Edits to a nanobody against argininosuccinate lyase

The nanobody covered a surface of argininosuccinate lyase from Acetobacteraceae made mostly of strands and bordered by loops. Nothing was tested at the bench: all structures and all effects on binding were model predictions.

Target sequence: MRRRRLAILATAMLLSPLAAGGAQAQSRLDFSLANSTGYEINEVYVSPTSADAWGSDVLGQDTLPAGRATGIRFNPAASTCRWDMKVVYADGDTSEWRNLDLCRISRITLFWNRQAGTTRAVTE

Starting nanobody: EVQLVESGGGLVQTGGSLRLSCTASGSILSFFLMGWYRQVPGTQYELVAGILSSGRTVYEDSVKGRFTISRDNAKNTLYLQMNSLKPEDTGMYYCAGMDEESLRMSWGQGTQVTVSS

Folding the sequences together gives this model.
Amino acid sequence: MRRRRLAILATAMLLSPLAAGGAQAQSRLDFSLANSTGYEINEVYVSPTSADAWGSDVLGQDTLPAGRATGIRFNPAASTCRWDMKVVYADGDTSEWRNLDLCRISRITLFWNRQAGTTRAVTE
Amino acid sequence: EVQLVESGGGLVQTGGSLRLSCTASGSILSFFLMGWYRQVPGTQYELVAGILSSGRTVYEDSVKGRFTISRDNAKNTLYLQMNSLKPEDTGMYYCAGMDEESLRMSWGQGTQVTVSS
């Protein structure tokens, strides 16, 4: 079973011995993603709202199981606040959210809305 | 290891009310999300109502306006006030919380709610 957890992301603060100019800092864009949908999430994508393409799956080869949360980390040099997010479930269904203000959001919790047949995101 | 124990279930007629309680063995402030889930026979658990550490609440559409989630931090207790009950509200109700440090959900053992027509 392949899982990639916060531990990989946490070590990203280590290091280049070079000059990175100042102490490495957490990005204000970082947020916790909690999966309360009851379904396993296979992939998560985030991209700036101004971009017209998704980047890489930020979970890598890992998944986000139901009842778990994980940290989503950003390059400290990223300066824009508005991002889109997509999640992909094991059966290929997707849910997307646009124009999230990640400069003000620190946690996103996902719930399943059975009546609508969609995932609901609650930000805080 | 915070443990969750539910109580307050029972048999009630359509239109009646029940109040579920979920008492934690430790501080409920350790959870950034707490909620009530119910199991529908033959399926997985579904969120009925949730409350986030900010105090924001979330309700499944079919219970909105009839159910109210609340918490009492001093008593380490989560509540679900269930009004205007319907037969389709029948089920086993579980208290659950997602721990801030472990990022894992903890579950109670459940309490049965049965609504007779």

The target's strands presented a hydrophobic area at F111 and V122, a small-residue area at A34, G67 and A69, and the charges of R68, R107, R120 and E124. Residues were numbered sequentially along each chain, not by an antibody scheme. Each mutant was built on and compared with the best design so far, the incumbent.

(1) E100->D, applied to CDR3, yielded a binder predicted to be equivalent to the incumbent, and was not kept. Aspartate formed the same salt bridge with target R107 as glutamate, suggesting that either length of acid could reach.

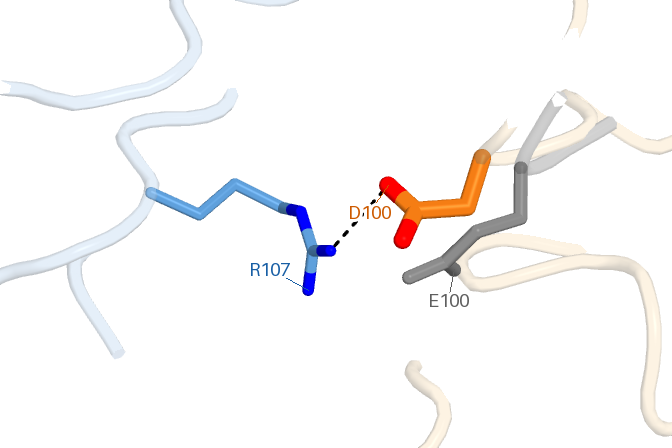
E100->D beside target R107, with the old side chain gray, the new one orange and target residues blue. The close-ups each come from a single predicted structure, whose polar contacts are dashed; some don't hold up in repeat predictions, and the text doesn't count them.

(2) The computed outcome of L103->I in CDR3 was a less stable complex. Isoleucine retained leucine's packing and backbone pairing with target A69, and added a backbone hydrogen bond to target R68. These contacts did not explain the setback.

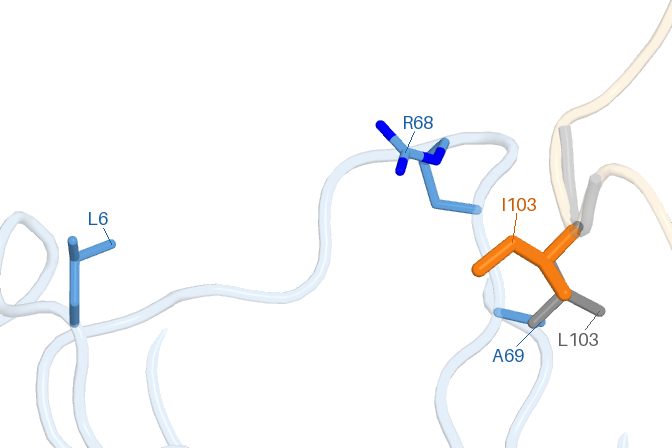
L103->I with target R68 and A69.

(3) F32->Y in CDR1 was predicted to be affinity-reducing. Both rings lay against target A34 and R107, but binder M98 lost its contact with A34. The added hydroxyl found no hydrogen-bond partner on the target and may have disturbed the local fit.

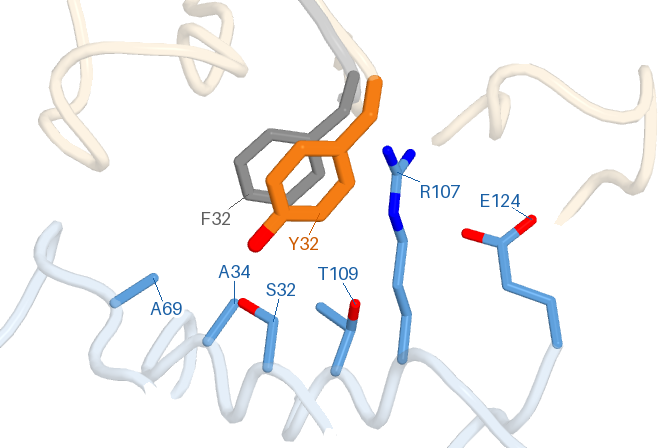
F32->Y among target residues including A34 and R107.

(4) The paired CDR3 edits L103->R and R104->K helped modelled binding, and the mutant became the incumbent. Binder R103 preserved the contacts with target A69 and added a backbone hydrogen bond to target R68. Binder K104 still rested on R68, with its positive charge no longer as close in this model. Elsewhere, binder Y59 gained a hydrogen bond to target R120, and binder E60 and S62 to target Q115. Reduced repulsion may have contributed, but neither edit was isolated.

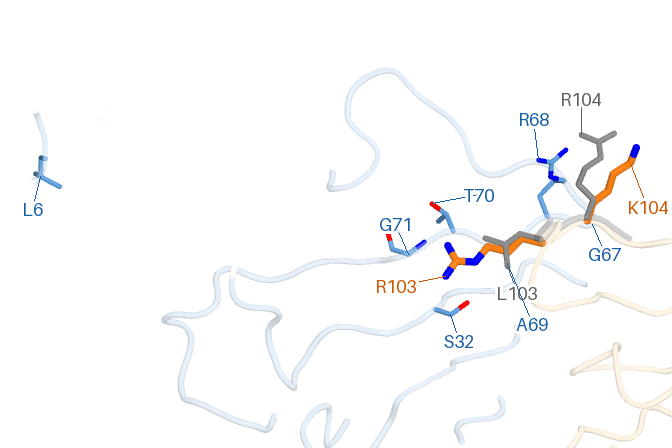
L103->R and R104->K along target G67 to G71.

(5) F32->I yielded a binder predicted to be looser. Isoleucine still met target R107 but no longer reached A34, and binder E60 and D61 lost contacts with target Q115. Taken with the tyrosine result, this suggested that a plain aromatic ring fitted best.

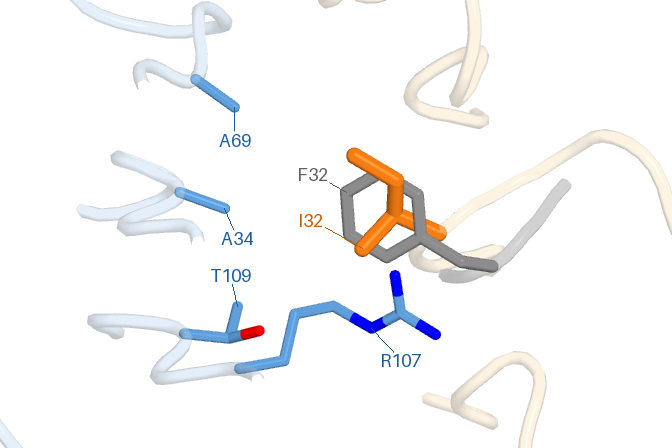
F32->I near target A34 and R107.

(6) E100->Q destabilized the modelled complex. The salt bridge to target R107 vanished with no lasting contact in its place, and binder V58 came away from target R120. Since aspartate had been tolerated and the neutral amide was not, the negative charge appeared to be what mattered.

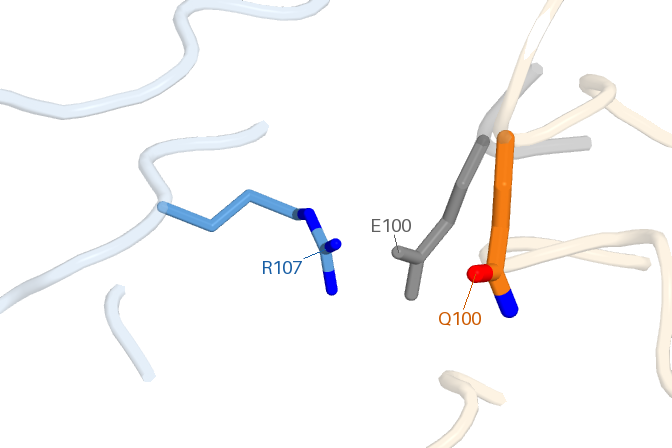
E100->Q opposite target R107.

(7) S54->T in CDR2 was computed to be affinity-neutral, and the incumbent stood. Serine had hydrogen-bonded to target E124, whereas threonine only grazed it. Binder Y59 also lost its bond to target R120, which now lay near the like charge of binder R56. The serine's bond thus seemed dispensable in this design.

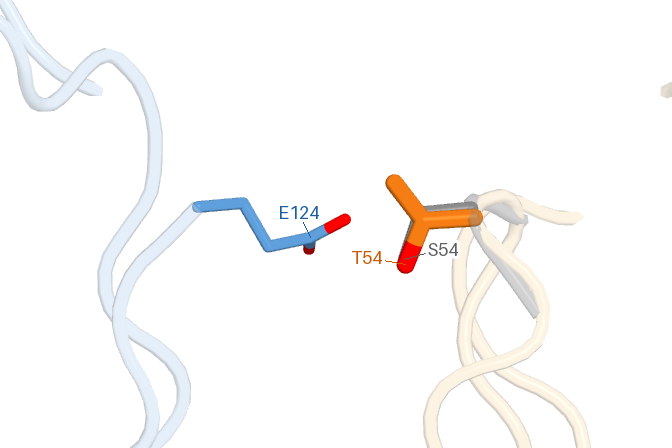
S54->T next to target E124.

(8) The D99->S edit in CDR3 improved predicted binding and was carried forward. Neither residue made a persistent contact with the target, so the interface offered no explanation. An indirect effect on the loop's shape or charge was possible.

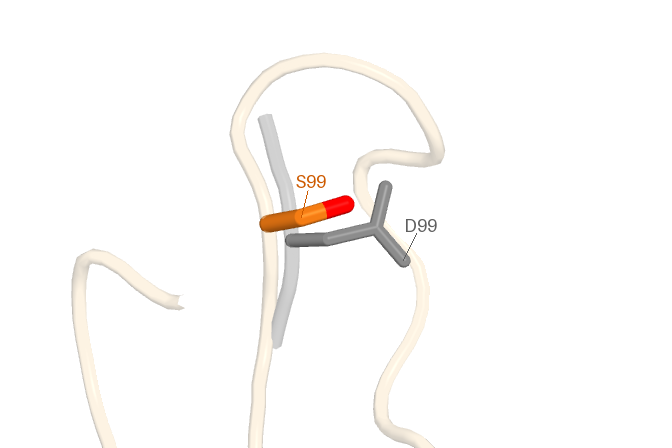
D99->S, with no target residue close enough to be drawn.

(9) L52->I, R56->S and V58->E in CDR2, applied with M105->Y in CDR3, yielded a binder expected to be tighter, which became the incumbent. Binder I52 kept leucine's packing on target V122 and E124, while S56 gave up arginine's hydrogen bond to the backbone of target T123. Binder E58 lay against target F111 and R120, as valine had, and added a salt bridge to R120. Binder Y105 retained methionine's packing and backbone pairing with target G67, and also packed against and hydrogen-bonded to target S36. In addition, binder L33 reached target T109, and binder S53 and S54 gained bonds to target E124. The salt bridge and the tyrosine were plausible contributors, though no edit could be credited alone.

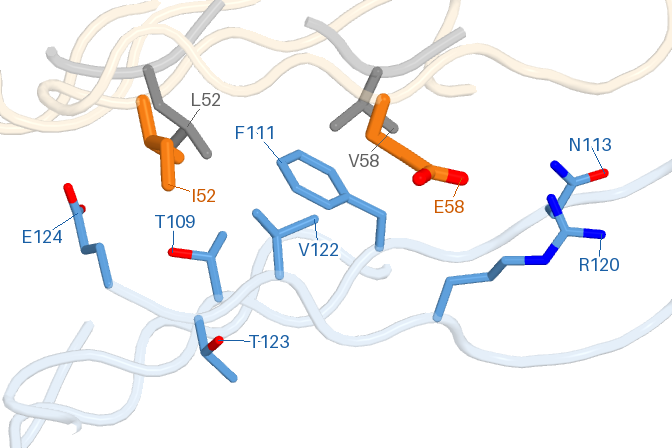
V58->E and L52->I with target F111, R120, V122 and E124.

(10) The predicted outcome of M98->S in CDR3 was a greatly destabilized complex. Methionine had covered target G67, R68 and A69, whereas the mutant could not be placed reliably on the target. A short polar side chain probably left this surface unfilled.

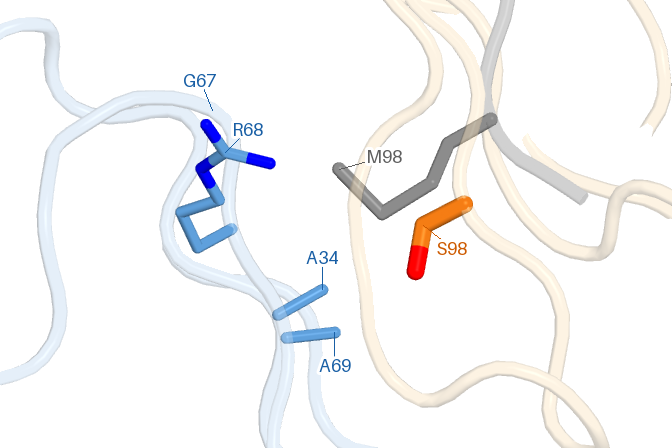
M98->S facing target A34, G67, R68 and A69.

(11) G50->S in CDR2 was affinity-reducing in the model. Both residues only brushed target F111. Binder E100 and R103 gained contacts with target S32 and T70, respectively, but framework Q44 and E46 lost their packing on target Y39 and R114. Even a small side chain here may have shifted how the nanobody sat.

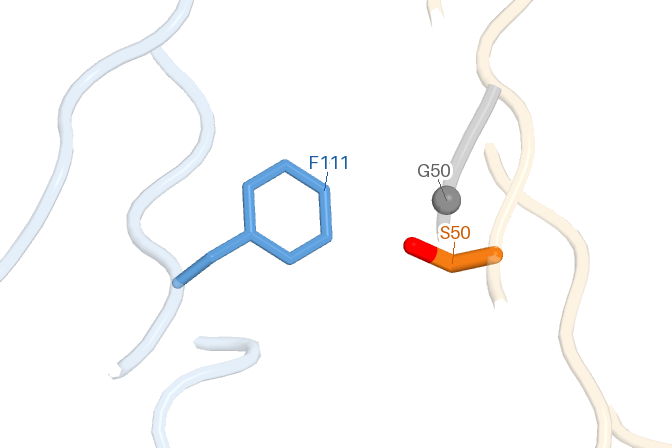
G50->S beside target F111.

(12) The I52->R edit severely hurt predicted binding, leaving no dependable binding geometry. Isoleucine had nestled against target V122 and E124. Although E124 offered an opposite charge, arginine was presumably too long and polar for the space.

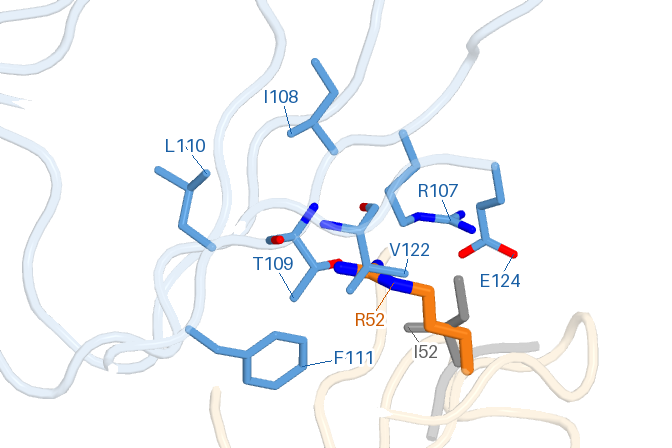
I52->R laid onto the earlier design's pose, among target residues including T109, F111, V122 and E124.

(13) R103->G yielded a binder predicted to be far looser, with no trustworthy pose. Arginine had packed on target A69 and paired with its backbone. Glycine could in principle keep that pairing, but it removed the packing and probably made CDR3 more flexible.

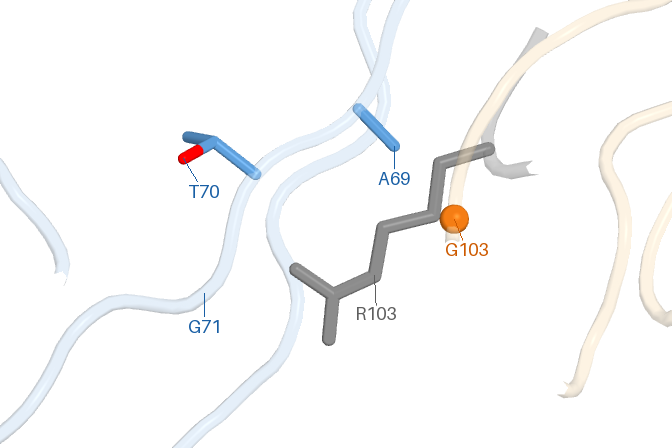
R103->G alongside target A69, T70 and G71.

(14) I52->T and S53->G in CDR2, combined with R103->I and Y105->D in CDR3, greatly destabilized the computed complex, whose arrangement became uncertain. In the incumbent, binder I52 had packed on target V122 and E124, and binder S53 had bonded to E124. Binder R103 had held target A69, and binder Y105 target S36 and G67. Both ends of the site were altered at once, so the loss could not be assigned, although isoleucine at 103 had already fared poorly.

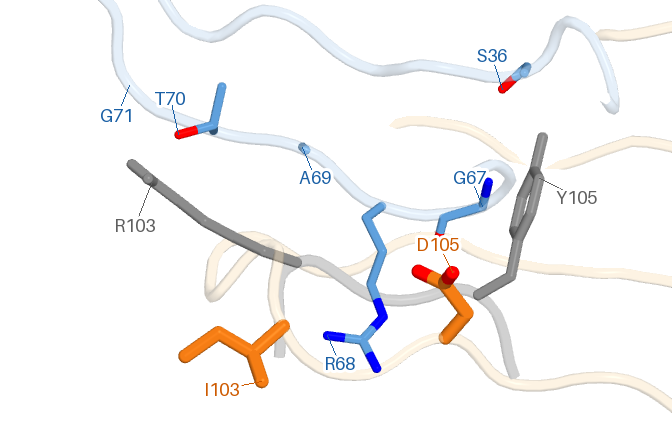
Y105->D and R103->I laid onto the earlier design's pose, with target S36 and G67 to G71.

(15) S56->I was predicted to be affinity-neutral and was not adopted. Isoleucine packed against target V122, which serine had scarcely reached. The extra contact brought no evident benefit, suggesting a peripheral position.

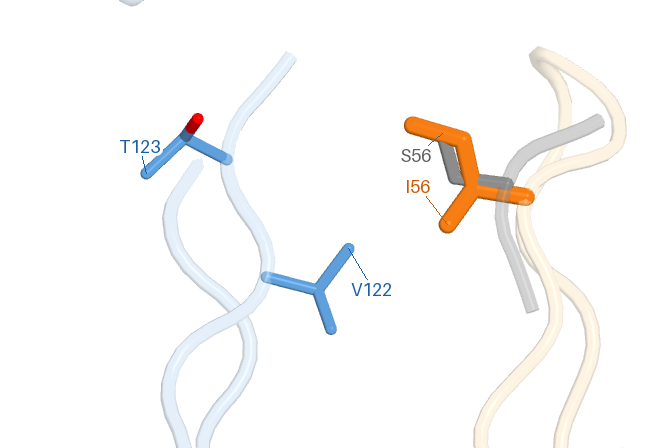
S56->I near target V122 and T123.

(16) The I52->V edit helped computed binding and gave a new incumbent. Valine kept the packing on target V122 and E124. Binder S53 now bonded to E124 through its backbone instead of its side chain, and binder S54 added a side-chain bond. Framework R38 no longer lay near the like charge of target R114, while framework Q44 lost packing on target Y39. The smaller hydrophobic residue may have let CDR2 settle more closely.

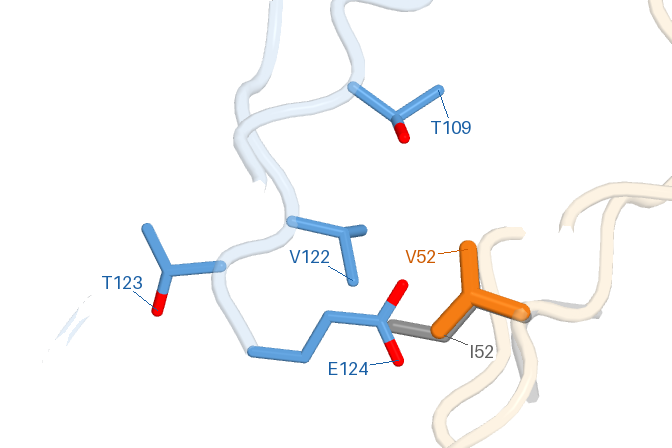
I52->V with target T109, V122, T123 and E124.

(17) L33->F in CDR1 yielded a binder expected to be far looser. Phenylalanine packed on target T109 and F111, as leucine had. Binder F32 even gained contact with target A69, and binder S53 bonded to target R107 and E124. The contacts did not account for so large a loss, though the ring may have been too bulky.

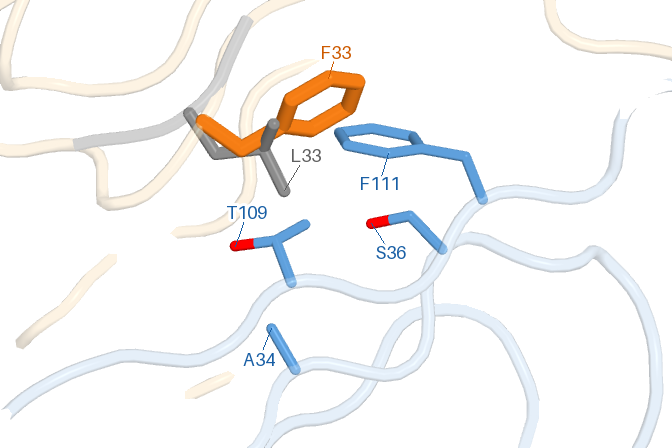
L33->F among target A34, S36, T109 and F111.

The best design was mutant 16, which carried L52->V, R56->S, V58->E, D99->S, L103->R, R104->K and M105->Y. It was predicted to bind far better than the starting nanobody, with a confidently modelled interface.

Final nanobody: EVQLVESGGGLVQTGGSLRLSCTASGSILSFFLMGWYRQVPGTQYELVAGIVSSGSTEYEDSVKGRFTISRDNAKNTLYLQMNSLKPEDTGMYYCAGMSEESRKYSWGQGTQVTVSS

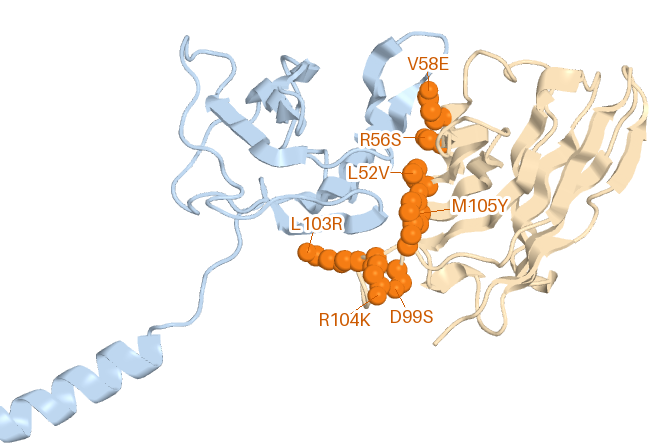
The final complex, with the target pale blue, the binder pale orange and side chains differing from the start as orange spheres.

The predictions favored a binder that covered the target's strands with closely sized side chains. In CDR1, these were phenylalanine at 32, against target A34 and R107, and leucine at 33, against target T109 and F111. In CDR2, they were glycine at 50 and a compact hydrophobic residue at 52, best valine, against target V122 and E124. In CDR3, the models favored methionine at 98 over target G67 to A69, serine at 99, and an acid at 100 facing target R107.

Binder R103 and Y105, whose backbones paired with target A69 and G67, belonged to improved combinations, as did K104 and the E58 that bridged to target R120. Their separate benefits remained unproven. Positions 54 and 56 tolerated the substitutions tried singly.

The predictions disfavored tyrosine or isoleucine at 32, serine at 50, loss of the charge at 100 and isoleucine at 103. They weighed most heavily against phenylalanine at 33, arginine at 52, serine at 98 and glycine at 103.